Sequence Determinants of a Minibinder Interface with a Nuclear Transport Factor 2 Family Protein

The target is a nuclear transport factor 2 family protein from an unclassified Streptomyces.

Target sequence: MVALWEQHTANGFVVKDADLAAATMVEGASVMHLPTMSGGFGKNYLRGYYRGVFTPGIPRNTTAETVDRSVGSDSLIEEIIMRMPHDQEIPFLLPGPAATGRTVEVPLVVVVKFRDGLMASERLYRDQAAVLAQIGLITAEDLPMAEFTEAARFLRDEVMS

Starting binder sequence: VFDLDKMSDDERRRAERFIKALLRKIKRLAKLGFNPSLVSREYKFLVDNFGEDVIEKLLKSVD

Predicted starting complex, target first:
């Protein structure tokens, strides 16, 4: 499971090869970035999604830090701090707004389910209000939410050392 | 083109729920007016994957 998950993320995120990313998935697989409802259903659909939406939507200097990982019998949960320069449109993270030149840093949780030795589903959760605040679409000081970098700071200090 | 008629009833309903969710997102993006070319591209992507007749039928069912 862990090796397959790491292969899937390397193929989609680092290698940026949609065919290799889809090859780790079952025929009826699903992916959904829940805050923006970006994703799809079906291996062939997801191949096109990775090629047309996800891979081109990853800014060049994007980084991902694993905070922690929980592994079940047929599931994996990973906590990640993602850092993305908003120097291009990022449809899975922030559909619509043009590049702001700001950098977004957001903790996210990925829930992955496996079937028959392949990935069956992937769901991504994150604080979308933190994303919107960091690019300037909302003002966090006027809302009942933390300053947008506090979560990442907490995870680095408390969990990652 | 992904053929919904070759799925079991449960798998087809699941696929239709996913397509409807994506269509509701596209309608919301269109309403907001941020990026009309993104809206058009995402709609075309659904049509290319599932067929125009399927997508038009499902679009009429989402409000």

Every structure described here, like every gain, loss or lack of effect, is estimated by computation rather than measured.

1. The first step applies F2M and F45N to the starting binder. F2, in a loop, only grazes target G42, while F45, on helix 2, lies against target Y45, G48 and Y49. The pair is predicted to be beneficial, and the variant becomes the incumbent, the design on which further edits are made. M2 brushes target F41, whereas N45 stays against target Y45 and G48 and hydrogen-bonds to the Y45 backbone. Binder R41 also bonds to the backbone of target G52. These polar contacts may outweigh some packing lost elsewhere, although neither edit can be credited separately.

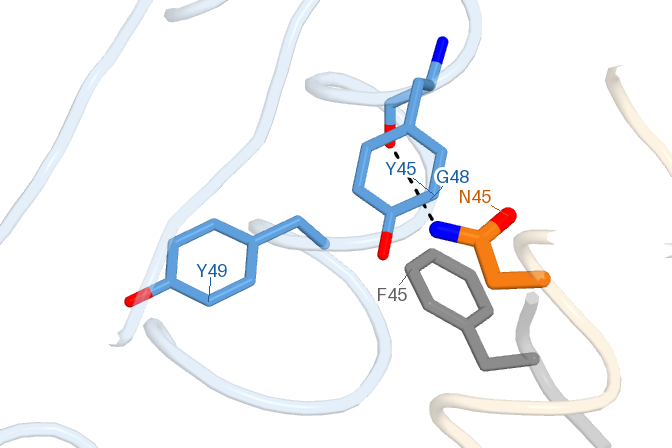
F45N beside target Y45, G48 and Y49, with the old side chain gray, the new one orange and target residues blue. These views use one predicted model apiece and draw its polar contacts as dashes; a bond that most other predictions lack is treated as absent in the text.

2. N35S shortens a loop residue that hydrogen-bonds to target E89, and E42N replaces a helix 2 glutamate resting on target V53. Predicted affinity decreases, and the incumbent stands. The variant cannot be placed reliably on the target, so its contacts are unknown. Both new side chains are shorter and might fall short of their partners.

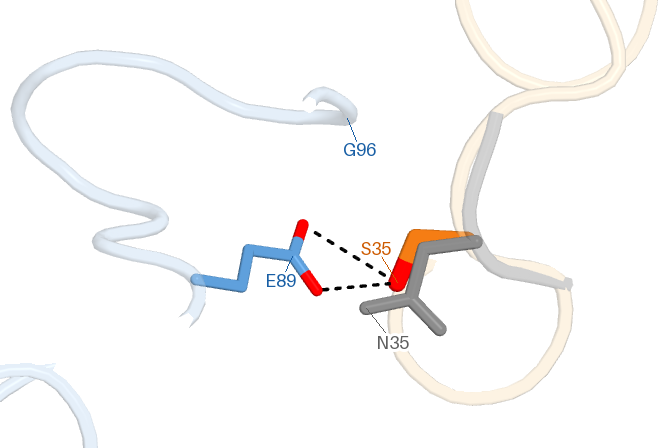
N35S, shown with target E89 and G96.

3. K25H is paired with E42L. In the incumbent, K25 on helix 1 lies against target M37 and hydrogen-bonds to its backbone, while E42 touches target V53. The edits are predicted to weaken binding greatly and are discarded. No dependable pose emerges to explain why. Each removes a charged side chain, but their effects cannot be separated.

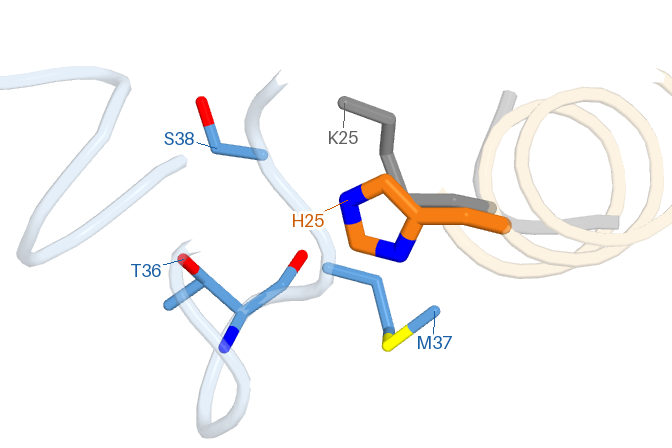
K25H next to target T36, M37 and S38.

4. Two leucines become tyrosines in L46Y and L59Y. L46, on helix 2, contacts target Y45, and L59, on helix 3, has no lasting contact. This step is expected to help, and both edits enter the incumbent. Y46 still meets target Y45 and adds a hydrogen bond to the backbone of target F41, while Y59 remains unengaged. The pose shifts, bringing binder F34, L38 and E42 against target P97, E89 and Y49, respectively, and parting binder N35 from target E89 and binder L22 from target Y45. Tyrosine's ability to combine packing with hydrogen bonding is a plausible reason, though the shift or L59Y may contribute.

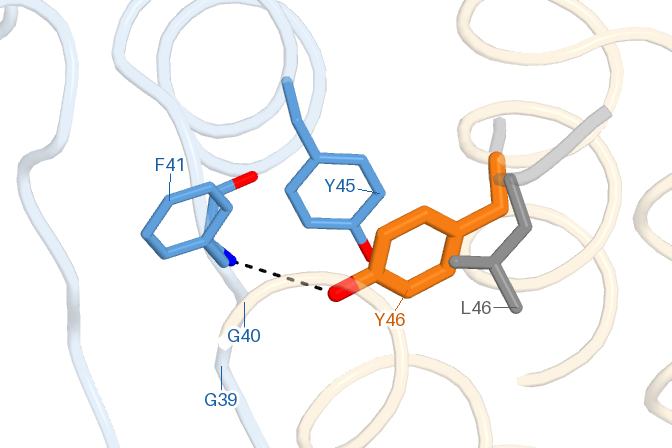
L46Y among target G39, G40, F41 and Y45.

5. K25H now accompanies N35L. Binder K25 bonds to the backbone of target M37, and N35 has no persistent partner in this pose. The combination is predicted to be strongly deleterious and is not retained. H25 touches target M37 but bonds to the T36 backbone, and L35 reaches target P95. Meanwhile, binder L29 and F34 lose their hold on target P95, G96 and P97, and binder R14 approaches the similarly charged target R115. Lost loop packing and repulsion could outweigh the new contacts.

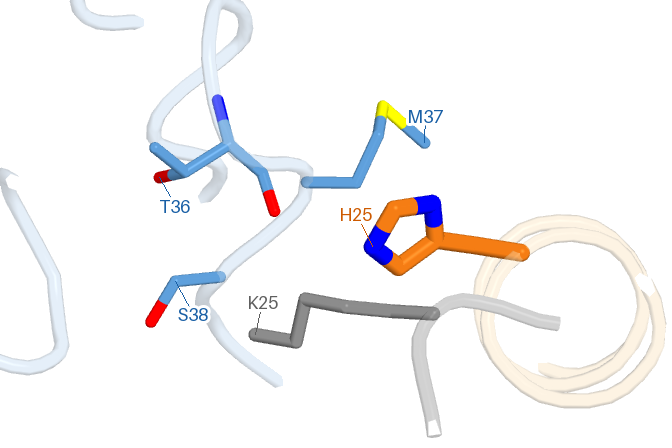
K25H with target T36, M37 and S38.

6. Both edits of this step, E42L and K44D, lie on helix 2. E42 rests against target Y49 and V53, whereas K44 makes no regular contact. Predicted affinity falls sharply, leaving the incumbent in place. Without a trustworthy pose, the contacts offer no explanation. E42L has now appeared in two large losses, which casts suspicion on it, but the charge reversal at binder position 44 could also matter.

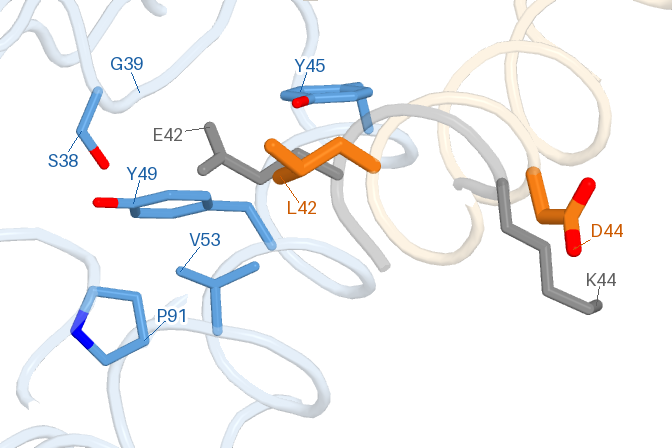
E42L and K44D, with target residues including Y45, Y49 and V53.

7. E11R reverses the charge of a helix 1 residue that skims target F41, and F34L alters a loop residue lying over target G96 and P97. Together they are expected to hurt considerably, and neither is kept. R11 makes only glancing contact with target E27, G28 and F41. L34 retains target G96 but not P97, and binder Y46 loses its backbone hydrogen bond. Leucine may cover the target loop less well than a flat ring does, although the effect of the altered charge is unresolved.

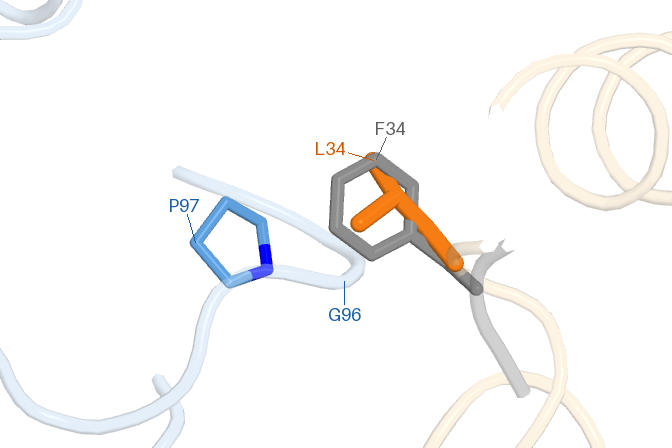
F34L beside target G96 and P97.

8. F18I and L22S change positions about one turn apart on helix 1. F18 spans target S30, M32, G40 and F41, while L22 has no stable contact. Predicted affinity increases substantially, and the incumbent takes both edits. I18 keeps target S30 and F41, and S22 hydrogen-bonds to the backbone of target G39. Binder I19 joins the packing on target F41, and binder N35 regains its bond to target E89, although some contacts lapse, including the backbone bond made by binder K25. The smaller side chains may let the helix settle against the target strand, where a hydroxyl can satisfy an exposed backbone group.

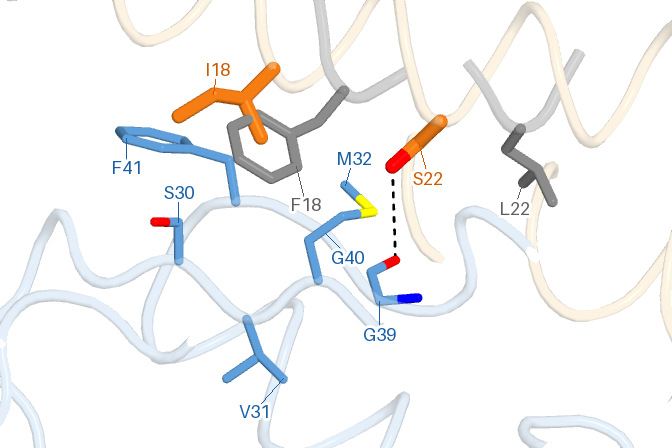
F18I and L22S facing target S30, M32, G39, G40 and F41.

9. R28T replaces a helix 1 arginine with no consistent partner, and R41V replaces a helix 2 arginine that leans on target G52. The result is predicted to be very harmful, so both arginines stay. T28 is likewise unengaged and V41 still touches target G52, so the contacts do not account for the loss. One possibility is that these beta-branched residues, which suit helices less well than arginine, destabilize the binder.

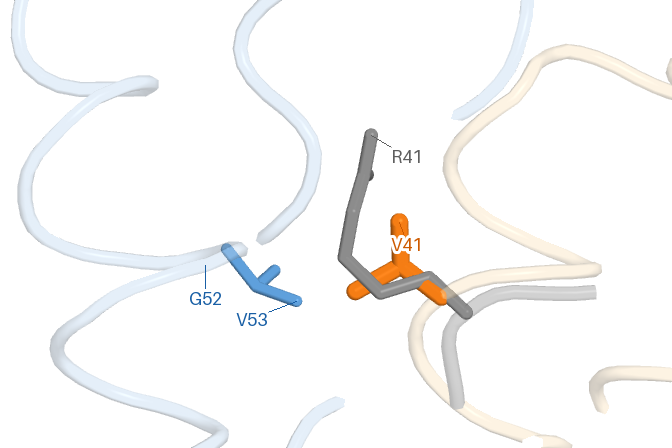
R41V near target G52 and V53.

10. The adjacent edits R41K and E42F affect binder residues that contact target G52 and V53, respectively. They are predicted to weaken binding markedly, and the incumbent is unchanged. The variant's placement is too uncertain to assign contacts. Since lysine preserves the positive charge, exchanging glutamate for a bulky ring seems the likelier cause, but it is not tested alone.

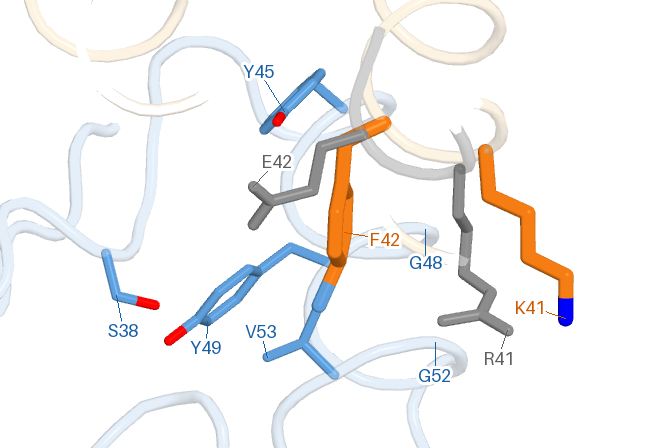
R41K and E42F, with target residues including Y45, Y49, G52 and V53.

11. K25H and E42L are applied to the present incumbent, in which K25 touches target M37 and E42 touches target V53. A large decrease in predicted affinity follows, and the pair is dropped. H25 lies along target T36, M37 and S38 and bonds to the T36 backbone, L42 keeps target V53, and binder Y46 bonds to the target F41 backbone. However, binder R14 loses its bond to target G28, and binder R41 leaves target G52. Accommodating the new side chains may therefore cost contacts elsewhere in the interface.

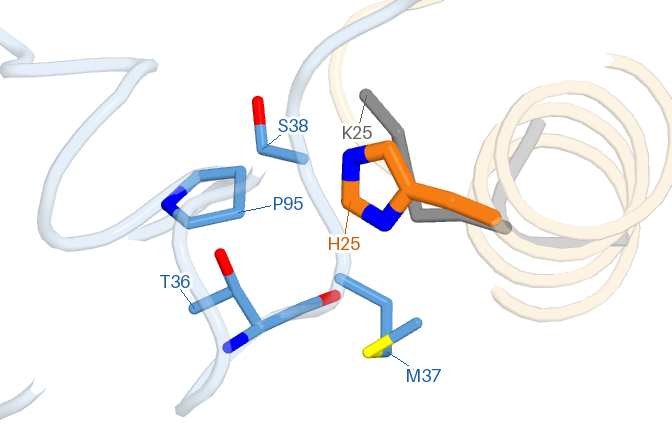
K25H alongside target T36, M37, S38 and P95.

12. N35R and N45S replace two hydrogen-bonding asparagines. N35 bonds to target E89, while N45 bonds to the target Y45 backbone and touches Y45 and G48. The step is predicted to be highly deleterious and is not carried forward. R35 forms a salt bridge with target E89 and reaches G96, but S45 keeps only the packing on target Y45. Binder L38 and R41 also release target P91 and G52. Serine may be too short for the backbone bond, and the salt bridge apparently does not offset the combined losses.

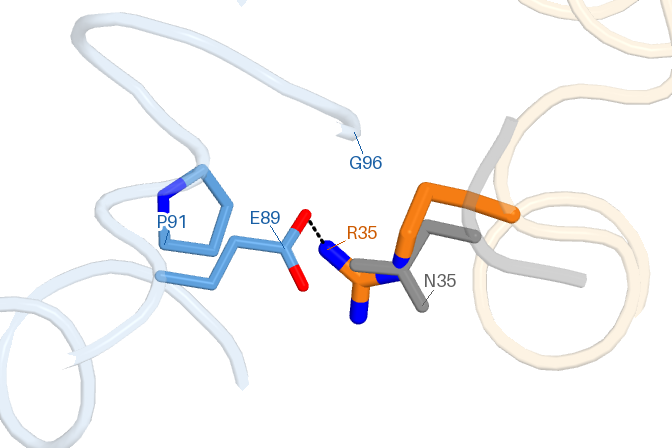
N35R with target E89, P91 and G96.

13. On helix 1, R14L replaces an arginine that hydrogen-bonds to target S30 and the G28 backbone, and A15F enlarges an alanine set against target F41. These edits are expected to hurt badly, and the incumbent remains. No reliable complex is obtained, so any reason is conjecture. A leucine side chain cannot make the arginine's bonds, and phenylalanine may crowd a space that suits alanine.

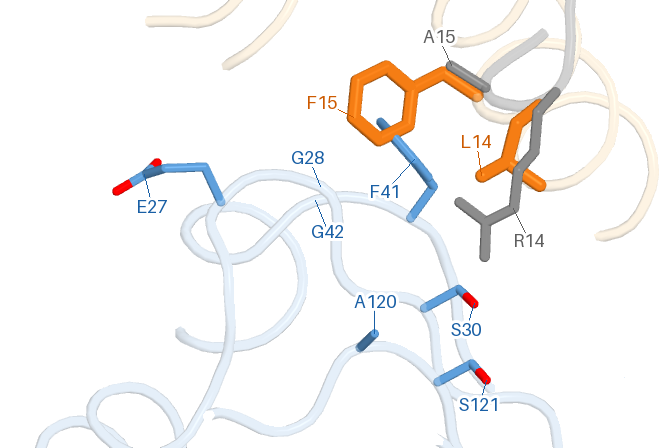
R14L and A15F laid onto the earlier design's pose, near target G28, S30 and F41.

14. K25V and N45M introduce nonpolar side chains where K25 meets target M37 and where N45 contacts target G48 and Y45, bonding to the latter's backbone. Predicted affinity drops steeply, and both edits are rejected. The binding mode is unresolved. Methionine cannot reproduce the amide's hydrogen bonding, and valine lacks the reach of lysine, either of which might contribute.

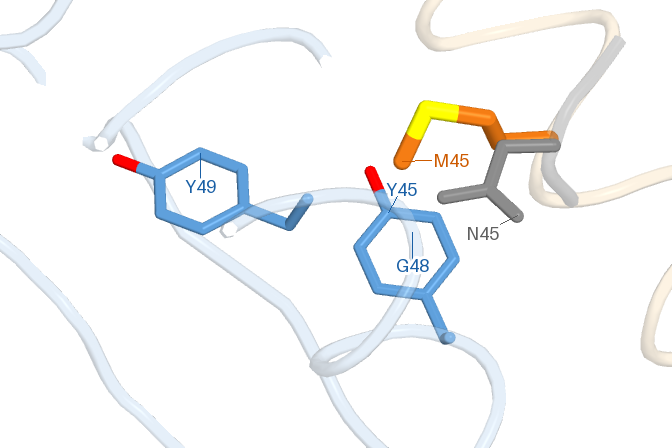
N45M beside target Y45, G48 and Y49.

15. N35L is combined with R41F. Binder N35 hydrogen-bonds to target E89, and binder R41 rests on target G52. The pair is predicted to strengthen binding and joins the incumbent. L35 trades the polar contact for packing against target P91 and P95. Binder F41 spreads over target G48, G52 and V53, and binder E42 gains a hydrogen bond to target Y45. Leucine plausibly suits the nonpolar proline rings, while the glycines leave a flat helical surface for an aromatic ring. N35L also featured in the loss at step 5, so its value may depend on its partner edit and background.

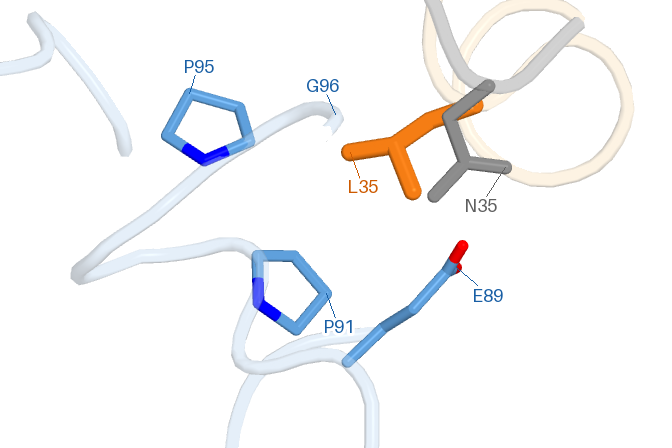
N35L among target E89, P91, P95 and G96.

16. R14T and K25G shorten two basic residues on helix 1. R14 bonds to target G28 and S30, and K25 lies against target M37. The edits are predicted to be severely harmful and are not adopted. T14 has no sustained contact, and G25 scarcely reaches target M37. Binder E42 loses target Y45 and V53, although binder N49 gains a bond to the target Y45 backbone. The long side chains probably help hold helix 1 on the target, and glycine may also loosen that helix.

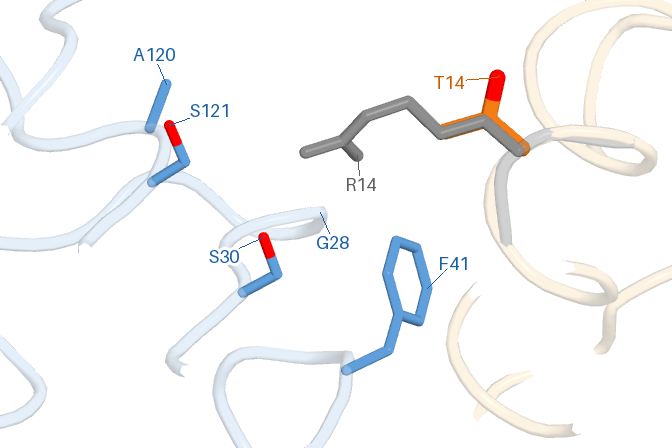
R14T with target G28, S30, F41, A120 and S121.

The best design overall is the incumbent from step 15, carrying F2M, F18I, L22S, N35L, R41F, F45N, L46Y and L59Y. It is predicted to bind far better than the starting design, and its interface is modelled with confidence.

Final binder sequence: VMDLDKMSDDERRRAERIIKASLRKIKRLAKLGFLPSLVSFEYKNYVDNFGEDVIEKLYKSVD

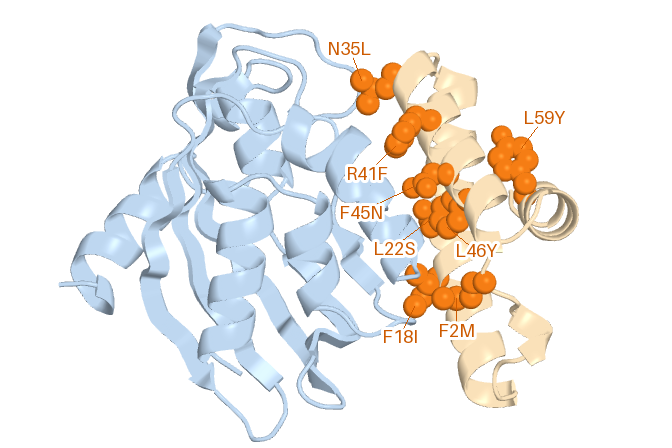
The whole final complex, with the target pale blue, the binder pale orange and side chains that differ from the start as orange spheres.

The predictions favor a binder that combines hydrogen bonds to the target backbone with closely fitted nonpolar packing. On helix 1, this means arginine at 14 for target G28 and S30, compact nonpolar residues at 15, 18 and 19 around target F41, serine at 22 for target G39, and lysine at 25 against target M37. Hydrophobic residues at binder positions 29, 34, 35 and 38 cover the target loop at P91, P95 and G96. On helix 2, the predictions favor an aromatic ring at 41 over target G48, G52 and V53, with glutamate at 42, asparagine at 45 and tyrosine at 46 hydrogen-bonding on and around target Y45.

The predictions argue against replacing binder R14, K25, E42 or N45, since every variant that does so fares worse, and an added salt bridge or extra local packing is no guarantee of improvement. Because all edits come in pairs, these preferences are better supported as combinations than as single residues.